Engineer: A lone histidine sits among the arginines and hydrophobic side chains of this site. The target is a type II toxin-antitoxin system death-on-curing family toxin from Oerskovia, possibly one domain of it, and the binder is a 116-residue nanobody.

The target sequence is MTRYVTLTEAMAVVDRNSWHVRDLGLLDSVCQRPRARMYDVELYEGLDLKAATIMDSANRLHPLHDGNKRLSLILVHVFYALNGRRLVGDQIEMADFVIEVADTHLPLEKMSEWLDAHTRERRG

The starting nanobody is EVQLQASGGGLVQAGGSLRLSCAASRSLLDFPAMGWYRQAPGKQRELVASITFLGDTDYPDSVKGRFAISRDNAENTVYLQMNSLKPEDTAVYYCNTGDYDLRTFWGQGTQVTVSS

Predicted structure:
């Protein structure tokens, strides 16, 4: 069963970084999108596609006044950890990826492929 | 703006150990991850260790089991413990973060030379 980042957990990240929420409803929307369903059908199947929605939404909706790119990456790390996975690899490449997502709005499927290539099972 | 300063390199015989330090000018928890990279003459820079803000570590096969990354959040310092060093580990070692604000800053790094 998939575990999702809650608004409470997202707010803890925001508070730790001394960021300022521009719109709490949009932050909640970022947290809720991965679990979206139409009737009984998930709109976003699989962990990587769900993680992509978090990153896409944080960078499109701008729930914070500043720090949305960093927020998006942190929340994706948390999301994977909740589900027994870890985001791994070259940190500079990850930063470049988030910038590309924010600047060009990559399709979710392309984001999902990238995330799959940079995710592993967590140890222990 | 953050500044990262790598230190602790030197000359060591094969089989020896060194510990590198990377001092940051701000909290390490501000970054999703920190990494150690190396570049030997004529070769591309490669990642040799990473640690996330959650404490998850990763290593390429070439150093797995010999290198260990760790951090001290109170001192804003990341460490790389290098054991069982080989001549192939000779390189300039850099620390960096995947933070998009720092993507172009590498600093001078610290030279590690492993003699046979």
């Amino acid at each position: 069963m998939t575990r999702y980042v809650t608004l409470t957990e997202a707010m803890a990240v925001v508070d730790r970084n001394s960021w300022h929420v521009r719109d709490l409803g949009l932050l909640d929307s970022v947290c809720q999108r991965p679990r979206a369903r139409m009737y009984d059908v998930e709109l976003y199947e699989g962990l990587d596609l769900k993680a992509a929605t978090i990153m896409d939404s944080a960078n499109r909706l701008h729930p914070l006044h500043d720090g949305n790119k960093r927020l998006s990456l942190i929340l994706v790390h948390v999301f994977y950890a909740l589900n027994g996975r870890r985001l791994v690899g070259d940190q500079i490449e990850m930063a470049d990826f988030v910038i590309e997502v924010a600047d060009t709005h990559l399709p979710l499927e392309k984001m999902s492929e990238w995330l799959d290539a940079h995710t592993r099972e967590r140890r222990g | 703006e953050v500044q990262l300063q790598a230190s602790g390199g030197g000359l060591v015989q094969a089989g020896g150990s060194l510990r590198l330090s990377c001092a940051a000018s701000r909290s390490l928890l501000d970054f999703p991850a920190m990494g150690w990279y190396r570049q030997a003459p004529g070769k591309q820079r490669e990642l040799v260790a990473s640690i996330t803000f959650l404490g998850d570590t990763d290593y390429p096969d070439s150093v797995k089991g010999r290198f260990a990354i760790s951090r001290d959040n109170a001192e804003n310092t990341v460490y790389l413990q290098m054991n069982s060093l080989k001549p192939e580990d000779t390189a300039v070692y850099y620390c960096n973060t995947g933070d998009y604000d720092l993507r172009t800053f590498w600093g001078q790094g610290t030279q590690v030379t492993v003699s046979s």

Analyst: Every structure and outcome here is computed, so each verdict rests on a predicted interface and not on an experiment. Numbering runs sequentially along each chain, with no antibody scheme. Each round edits the template, meaning the best design so far, and is compared with it.

Engineer: Quick check on binder glycine 35 to asparagine: gain, loss, or wash?

Analyst: A large predicted loss. Gly35, in CDR1, only grazes the target's Gln91, and with asparagine the nanobody cannot be placed with confidence. There may be too little room for the side chain, though that is an inference. The template keeps glycine.

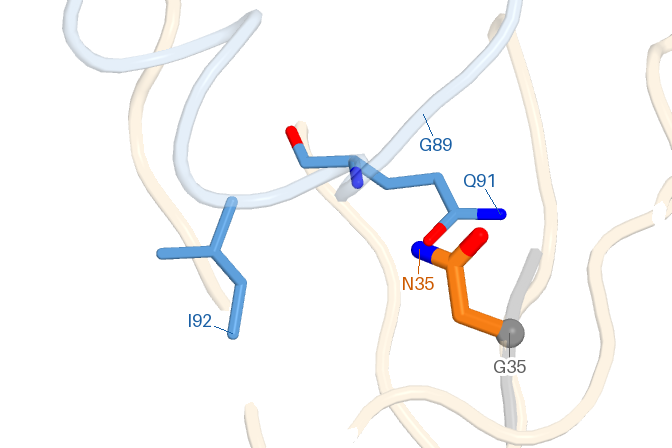
Glycine 35 to asparagine, laid onto the template's pose, with the old residue gray, the new one orange and the target's Gly89, Gln91 and Ile92 blue. Only one of the repeated predictions is pictured each time, with dashes for its possible hydrogen bonds; a bond that most other predictions lack is treated as absent in the text.

Engineer: Does aspartate 58 to valine cost us any binding?

Analyst: Yes, predicted binding drops. Asp58, in CDR2, forms a salt bridge with the target's Arg86 and rests against its Val88. Valine holds no consistent contact, and the nanobody sits differently. Losing the negative charge beside an arginine is a plausible cause. Aspartate stays.

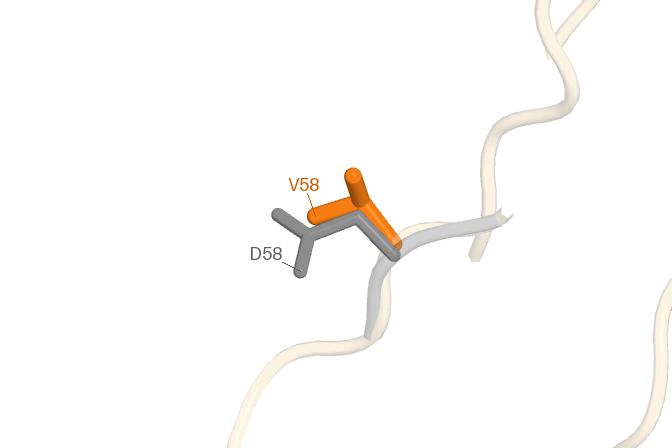
Aspartate 58 to valine, with the old binder laid onto the new pose and no target residue near enough to draw.

Engineer: Does aspartate 30 to arginine give the target a stronger partner than the template?

Analyst: No, a far weaker one is predicted. Asp30, in CDR1, just brushes the target's Asn17 and Arg70, and the variant has no reliable placement. A long, positive side chain near Arg70 could bring repulsion or crowding. The edit is dropped.

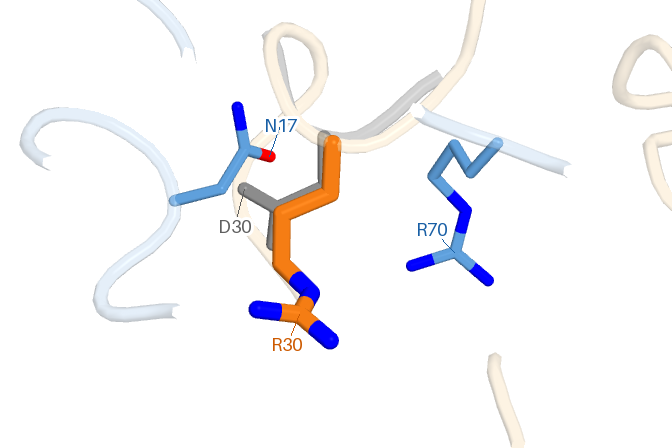
Aspartate 30 to arginine, laid onto the template's pose, with the target's Asn17 and Arg70.

Engineer: Aspartate 56 to asparagine: gain, loss, or wash?

Analyst: A large loss in modelled binding. Asp56, in CDR2, lies against the target's Arg86 and Arg122 and makes a salt bridge with the latter. With asparagine, the binding pose becomes uncertain. The amide keeps nearly the same shape without the charge, which suggests that the charge is what matters. Asp56 stays.

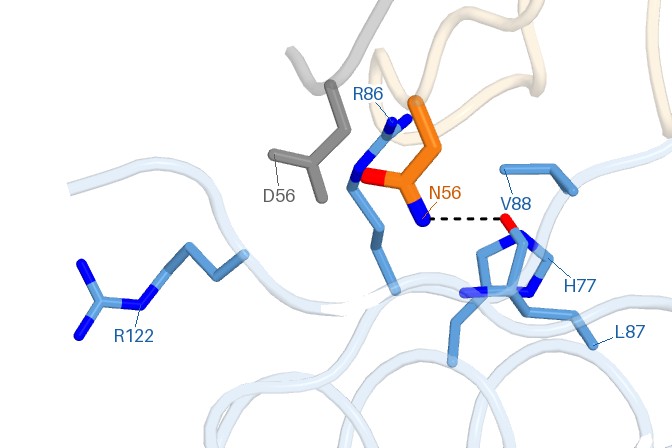
Aspartate 56 to asparagine, with the target's His77, Arg86, Leu87, Val88 and Arg122.

Engineer: Does alanine 33 to serine cost us anything?

Analyst: No, it gains predicted binding, and Ser33 enters the template. This CDR1 position sits against the target's Gln91 before and after, so the contacts don't explain the gain. A small hydroxyl may suit the polar glutamine, but no new hydrogen bond appears between them.

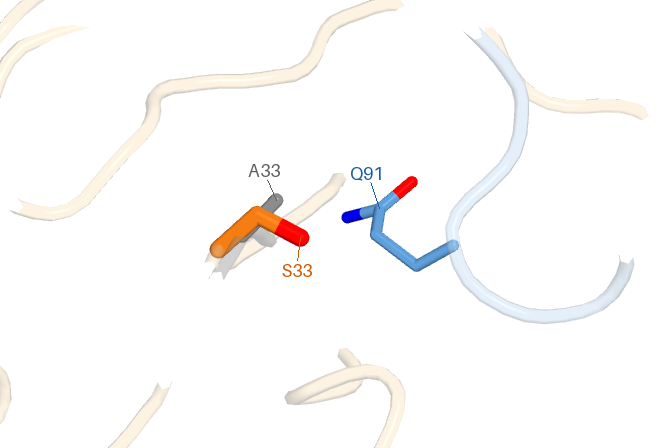
Alanine 33 to serine, with the target's Gln91.

Engineer: Does serine 27 to aspartate make a stronger partner than this new template?

Analyst: No, an equivalent one in the prediction. Ser27, in CDR1, hardly reaches the target's Arg16, whereas aspartate forms a salt bridge with it. Meanwhile the target's Gln91 trades its packing with binder Ser33 for packing with binder Tyr37. The new bridge may only repay the cost of taking water away from the charges. Ser27 remains.

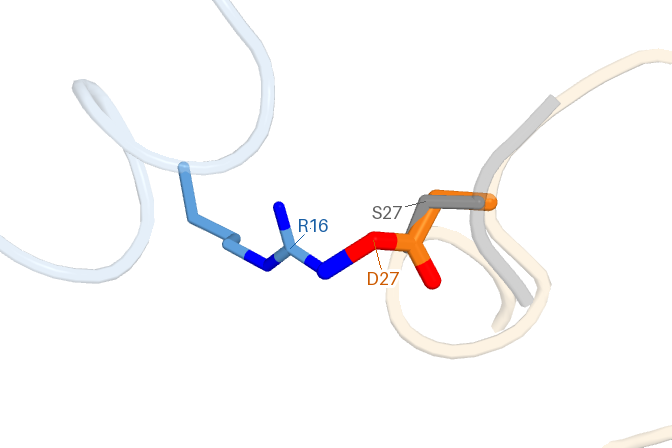
Serine 27 to aspartate, with the target's Arg16.

Engineer: Quick check on aspartate 58 to leucine: gain, loss, or wash?

Analyst: A large computed loss. In this template Asp58 leans on the target's Val88, and leucine leaves the nanobody without a dependable pose. Both valine and leucine fall short here despite that hydrophobic neighbour. The target's nearby Arg86 and Arg120 probably favor an acid, and the template keeps it.

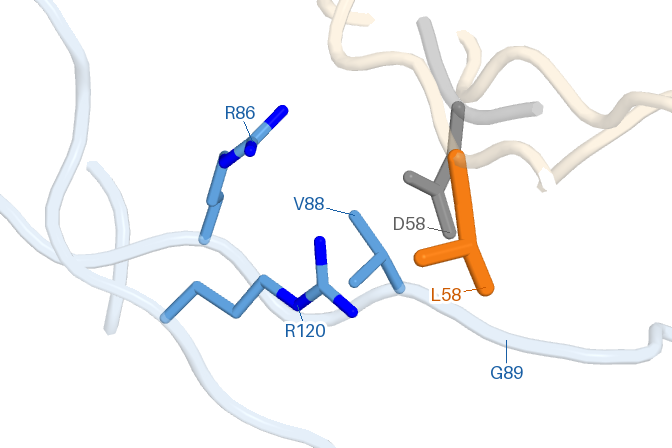
Aspartate 58 to leucine, with the target's Arg86, Val88, Gly89 and Arg120.

Engineer: Does tyrosine 100 to phenylalanine cost us any binding?

Analyst: No, predicted binding improves, and Phe100 joins Ser33 in the template. Tyr100, in CDR3, hydrogen-bonds to the backbone of the target's Lys69 and nestles against its Lys69, Arg70, Ala95, Val98 and Ile99. Phenylalanine keeps that packing without the hydrogen bond, while binder Pro32 loses its contact with Arg70. The hydrophobic residues and the carbon stems of lysine and arginine seem to prefer a plain ring to one carrying a hydroxyl.

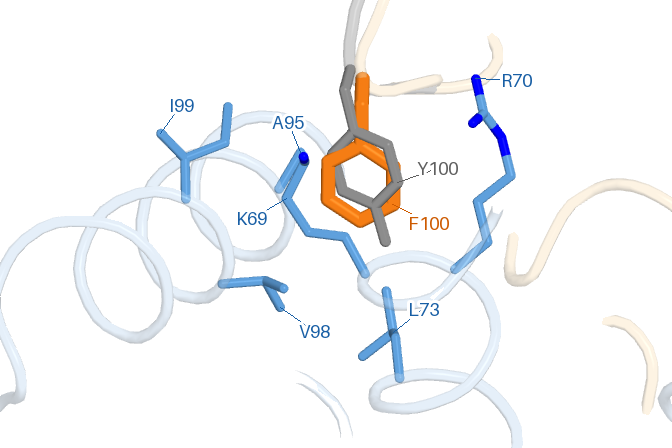
Tyrosine 100 to phenylalanine, with the target's Lys69, Arg70, Leu73, Ala95, Val98 and Ile99.

Engineer: Does leucine 29 to glycine give the target a stronger partner?

Analyst: No, a comparable one is expected. Leu29, in CDR1, rests on the target's Arg16, while glycine only skims its Asn17. Since the whole side chain can go, that packing probably contributes little. The template keeps Leu29.

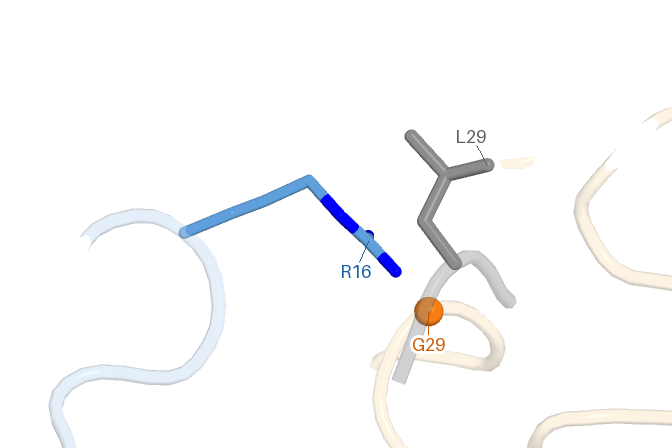
Leucine 29 to glycine, with the target's Arg16.

Engineer: Aspartate 30 to asparagine: gain, loss, or wash?

Analyst: A predicted wash. Asp30 makes only glancing contact with the target's Arg16 and Asn17, and asparagine forms a hydrogen bond to Asn17. Unlike at binder position 56, the charge appears dispensable, and the added bond brings no net benefit. Asp30 stays.

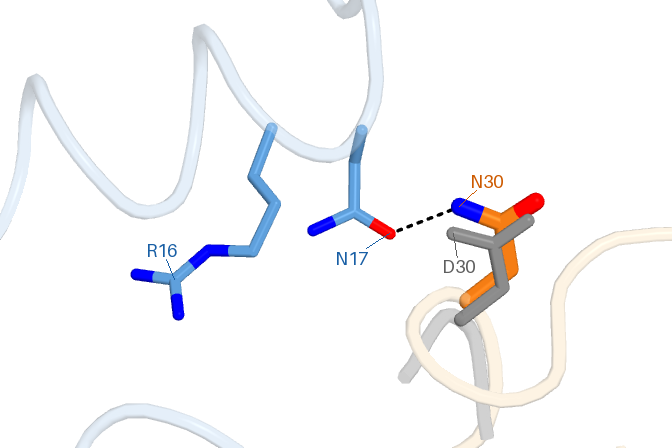
Aspartate 30 to asparagine, with the target's Arg16 and Asn17.

Engineer: Does arginine 103 to lysine cost us anything?

Analyst: No cost; modelled binding holds. Arg103, in CDR3, lies against the target's Ile92 and forms a salt bridge with its Asp96. Lysine preserves both and also contacts the target's Ala95. Either positive side chain seems to serve, and the template retains arginine.

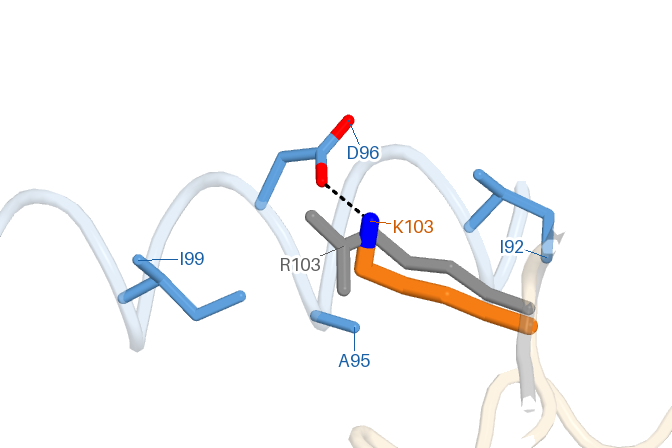
Arginine 103 to lysine, with the target's Ile92, Ala95, Asp96 and Ile99.

Engineer: Does aspartate 30 to serine make a stronger partner than the template?

Analyst: No, an equivalent one, as computed. Aspartate grazes the target's Arg16 and Asn17, and serine grazes only Asn17. Small polar residues look interchangeable here, so the earlier loss with arginine more likely reflects its bulk or positive charge than the missing acid. The template is unchanged.

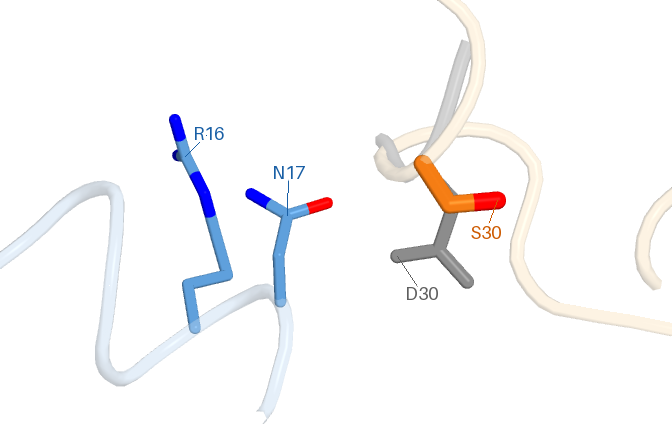
Aspartate 30 to serine, with the target's Arg16 and Asn17.

Engineer: Quick check on threonine 57 to lysine: gain, loss, or wash?

Analyst: A wash in the prediction. This CDR2 position makes a backbone hydrogen bond with the target's Arg86 either way. A main-chain contact can survive a change of side chain, which may explain the tolerance. Thr57 stays.

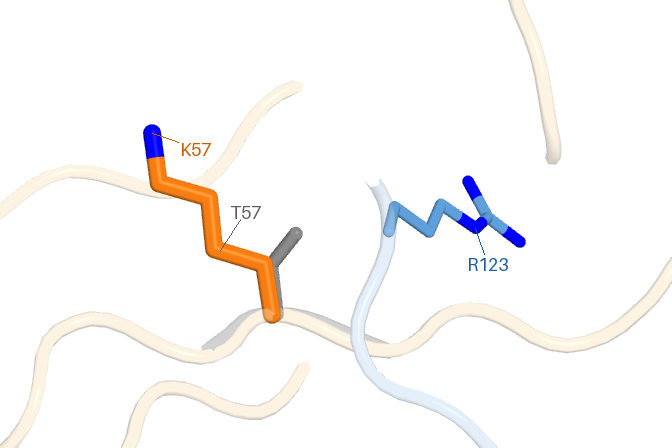
Threonine 57 to lysine, with the target's Arg123.

Engineer: Does serine 27 to histidine cost us any binding?

Analyst: No, binding is expected to hold. Neither serine nor histidine keeps a stable contact with the target in this comparison. Together with the aspartate result, that suggests binder position 27 is peripheral. The edit is not carried forward.

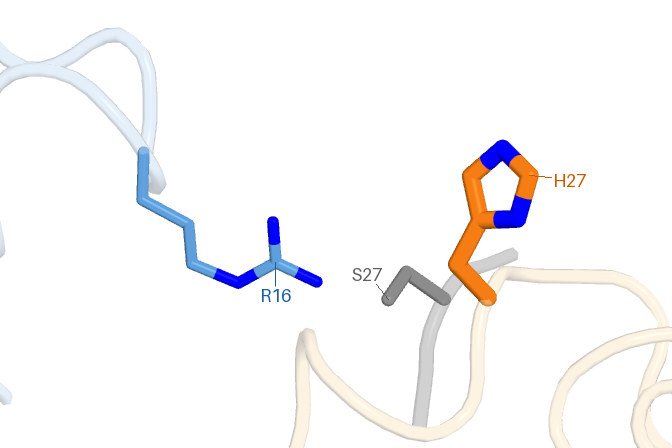
Serine 27 to histidine, with the target's Arg16.

Engineer: Does leucine 29 to tyrosine give the target a stronger partner?

Analyst: No, their predicted binding is about equal. Tyrosine lies against the target's Arg16, as leucine does. Glycine, leucine and tyrosine all fare alike, so size seems to matter little here. Leu29 remains.

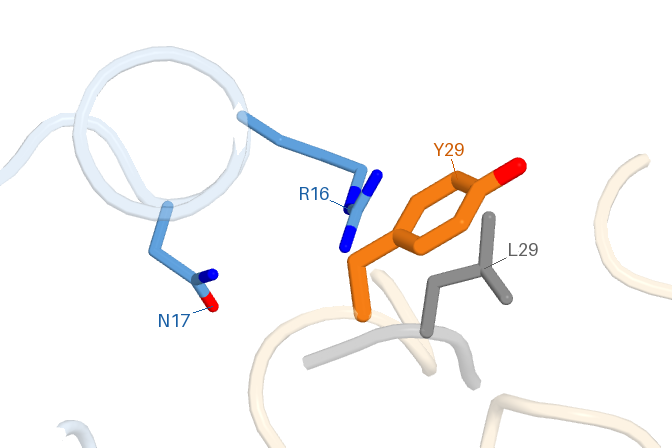
Leucine 29 to tyrosine, with the target's Arg16 and Asn17.

Engineer: Arginine 103 to leucine: gain, loss, or wash?

Analyst: A predicted loss. Leucine keeps the contact with the target's Ile92 and adds its Ala95, and binder Pro32 regains the target's Arg70, but the salt bridge to the target's Asp96 is gone. Lysine packs against the same residues as leucine while keeping the bridge, and it holds level, which points to the charge. Arg103 stays.

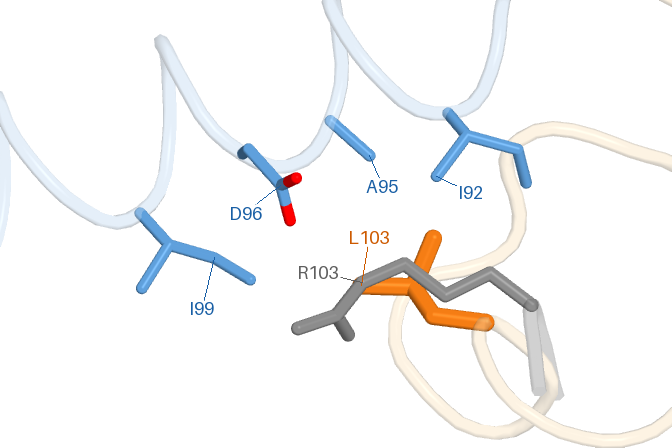
Arginine 103 to leucine, with the target's Ile92, Ala95, Asp96 and Ile99.

Engineer: Which design comes out best overall?

Analyst: The one carrying alanine 33 to serine and tyrosine 100 to phenylalanine. It is predicted to bind far better than the start, with moderate confidence in the modelled interface.

Its sequence is EVQLQASGGGLVQAGGSLRLSCAASRSLLDFPSMGWYRQAPGKQRELVASITFLGDTDYPDSVKGRFAISRDNAENTVYLQMNSLKPEDTAVYYCNTGDFDLRTFWGQGTQVTVSS

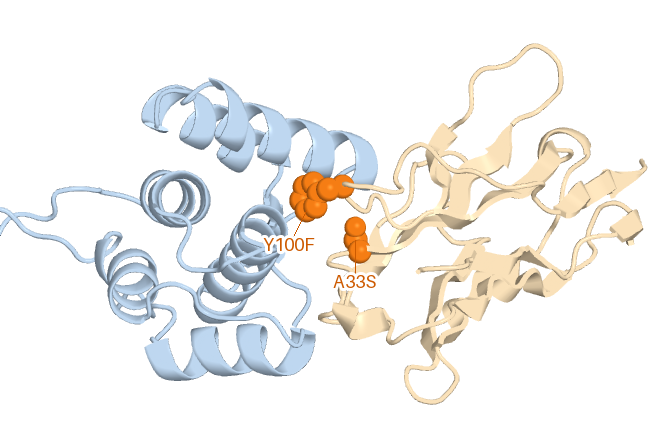
The whole final complex, with the target pale blue, the binder pale orange, and the binder's edited Ser33 and Phe100 side chains as orange spheres.

Engineer: What does this target want from a binder?

Analyst: The predictions favor hydrophobic packing flanked by matched charges. At binder position 100 they prefer phenylalanine to tyrosine, set among the target's Lys69, Arg70, Ala95, Val98 and Ile99. At binder position 33 they prefer serine to alanine, beside the target's Gln91. They also favor the binder's acidic Asp56 and Asp58, facing the target's Arg86, Arg120 and Arg122, and arginine or lysine at binder position 103, facing the target's Asp96.

Other modelled contacts go untested. Binder Phe53 lies against the target's Ile74, Val78 and His77, the lone histidine of the site. Binder Asp99 and Asp101 pair with the target's Arg70, while framework Tyr37 and Trp106 meet the target's Ile92.

The predictions argue against neutralizing binder position 56, putting valine or leucine at 58, replacing the charge at 103 with leucine, or introducing asparagine at 35 or arginine at 30. Binder positions 27, 29 and 57 tolerate the edits tried, as 30 does small polar residues, but an extra salt bridge or hydrogen bond to the target's Arg16 or Asn17 brings no predicted gain.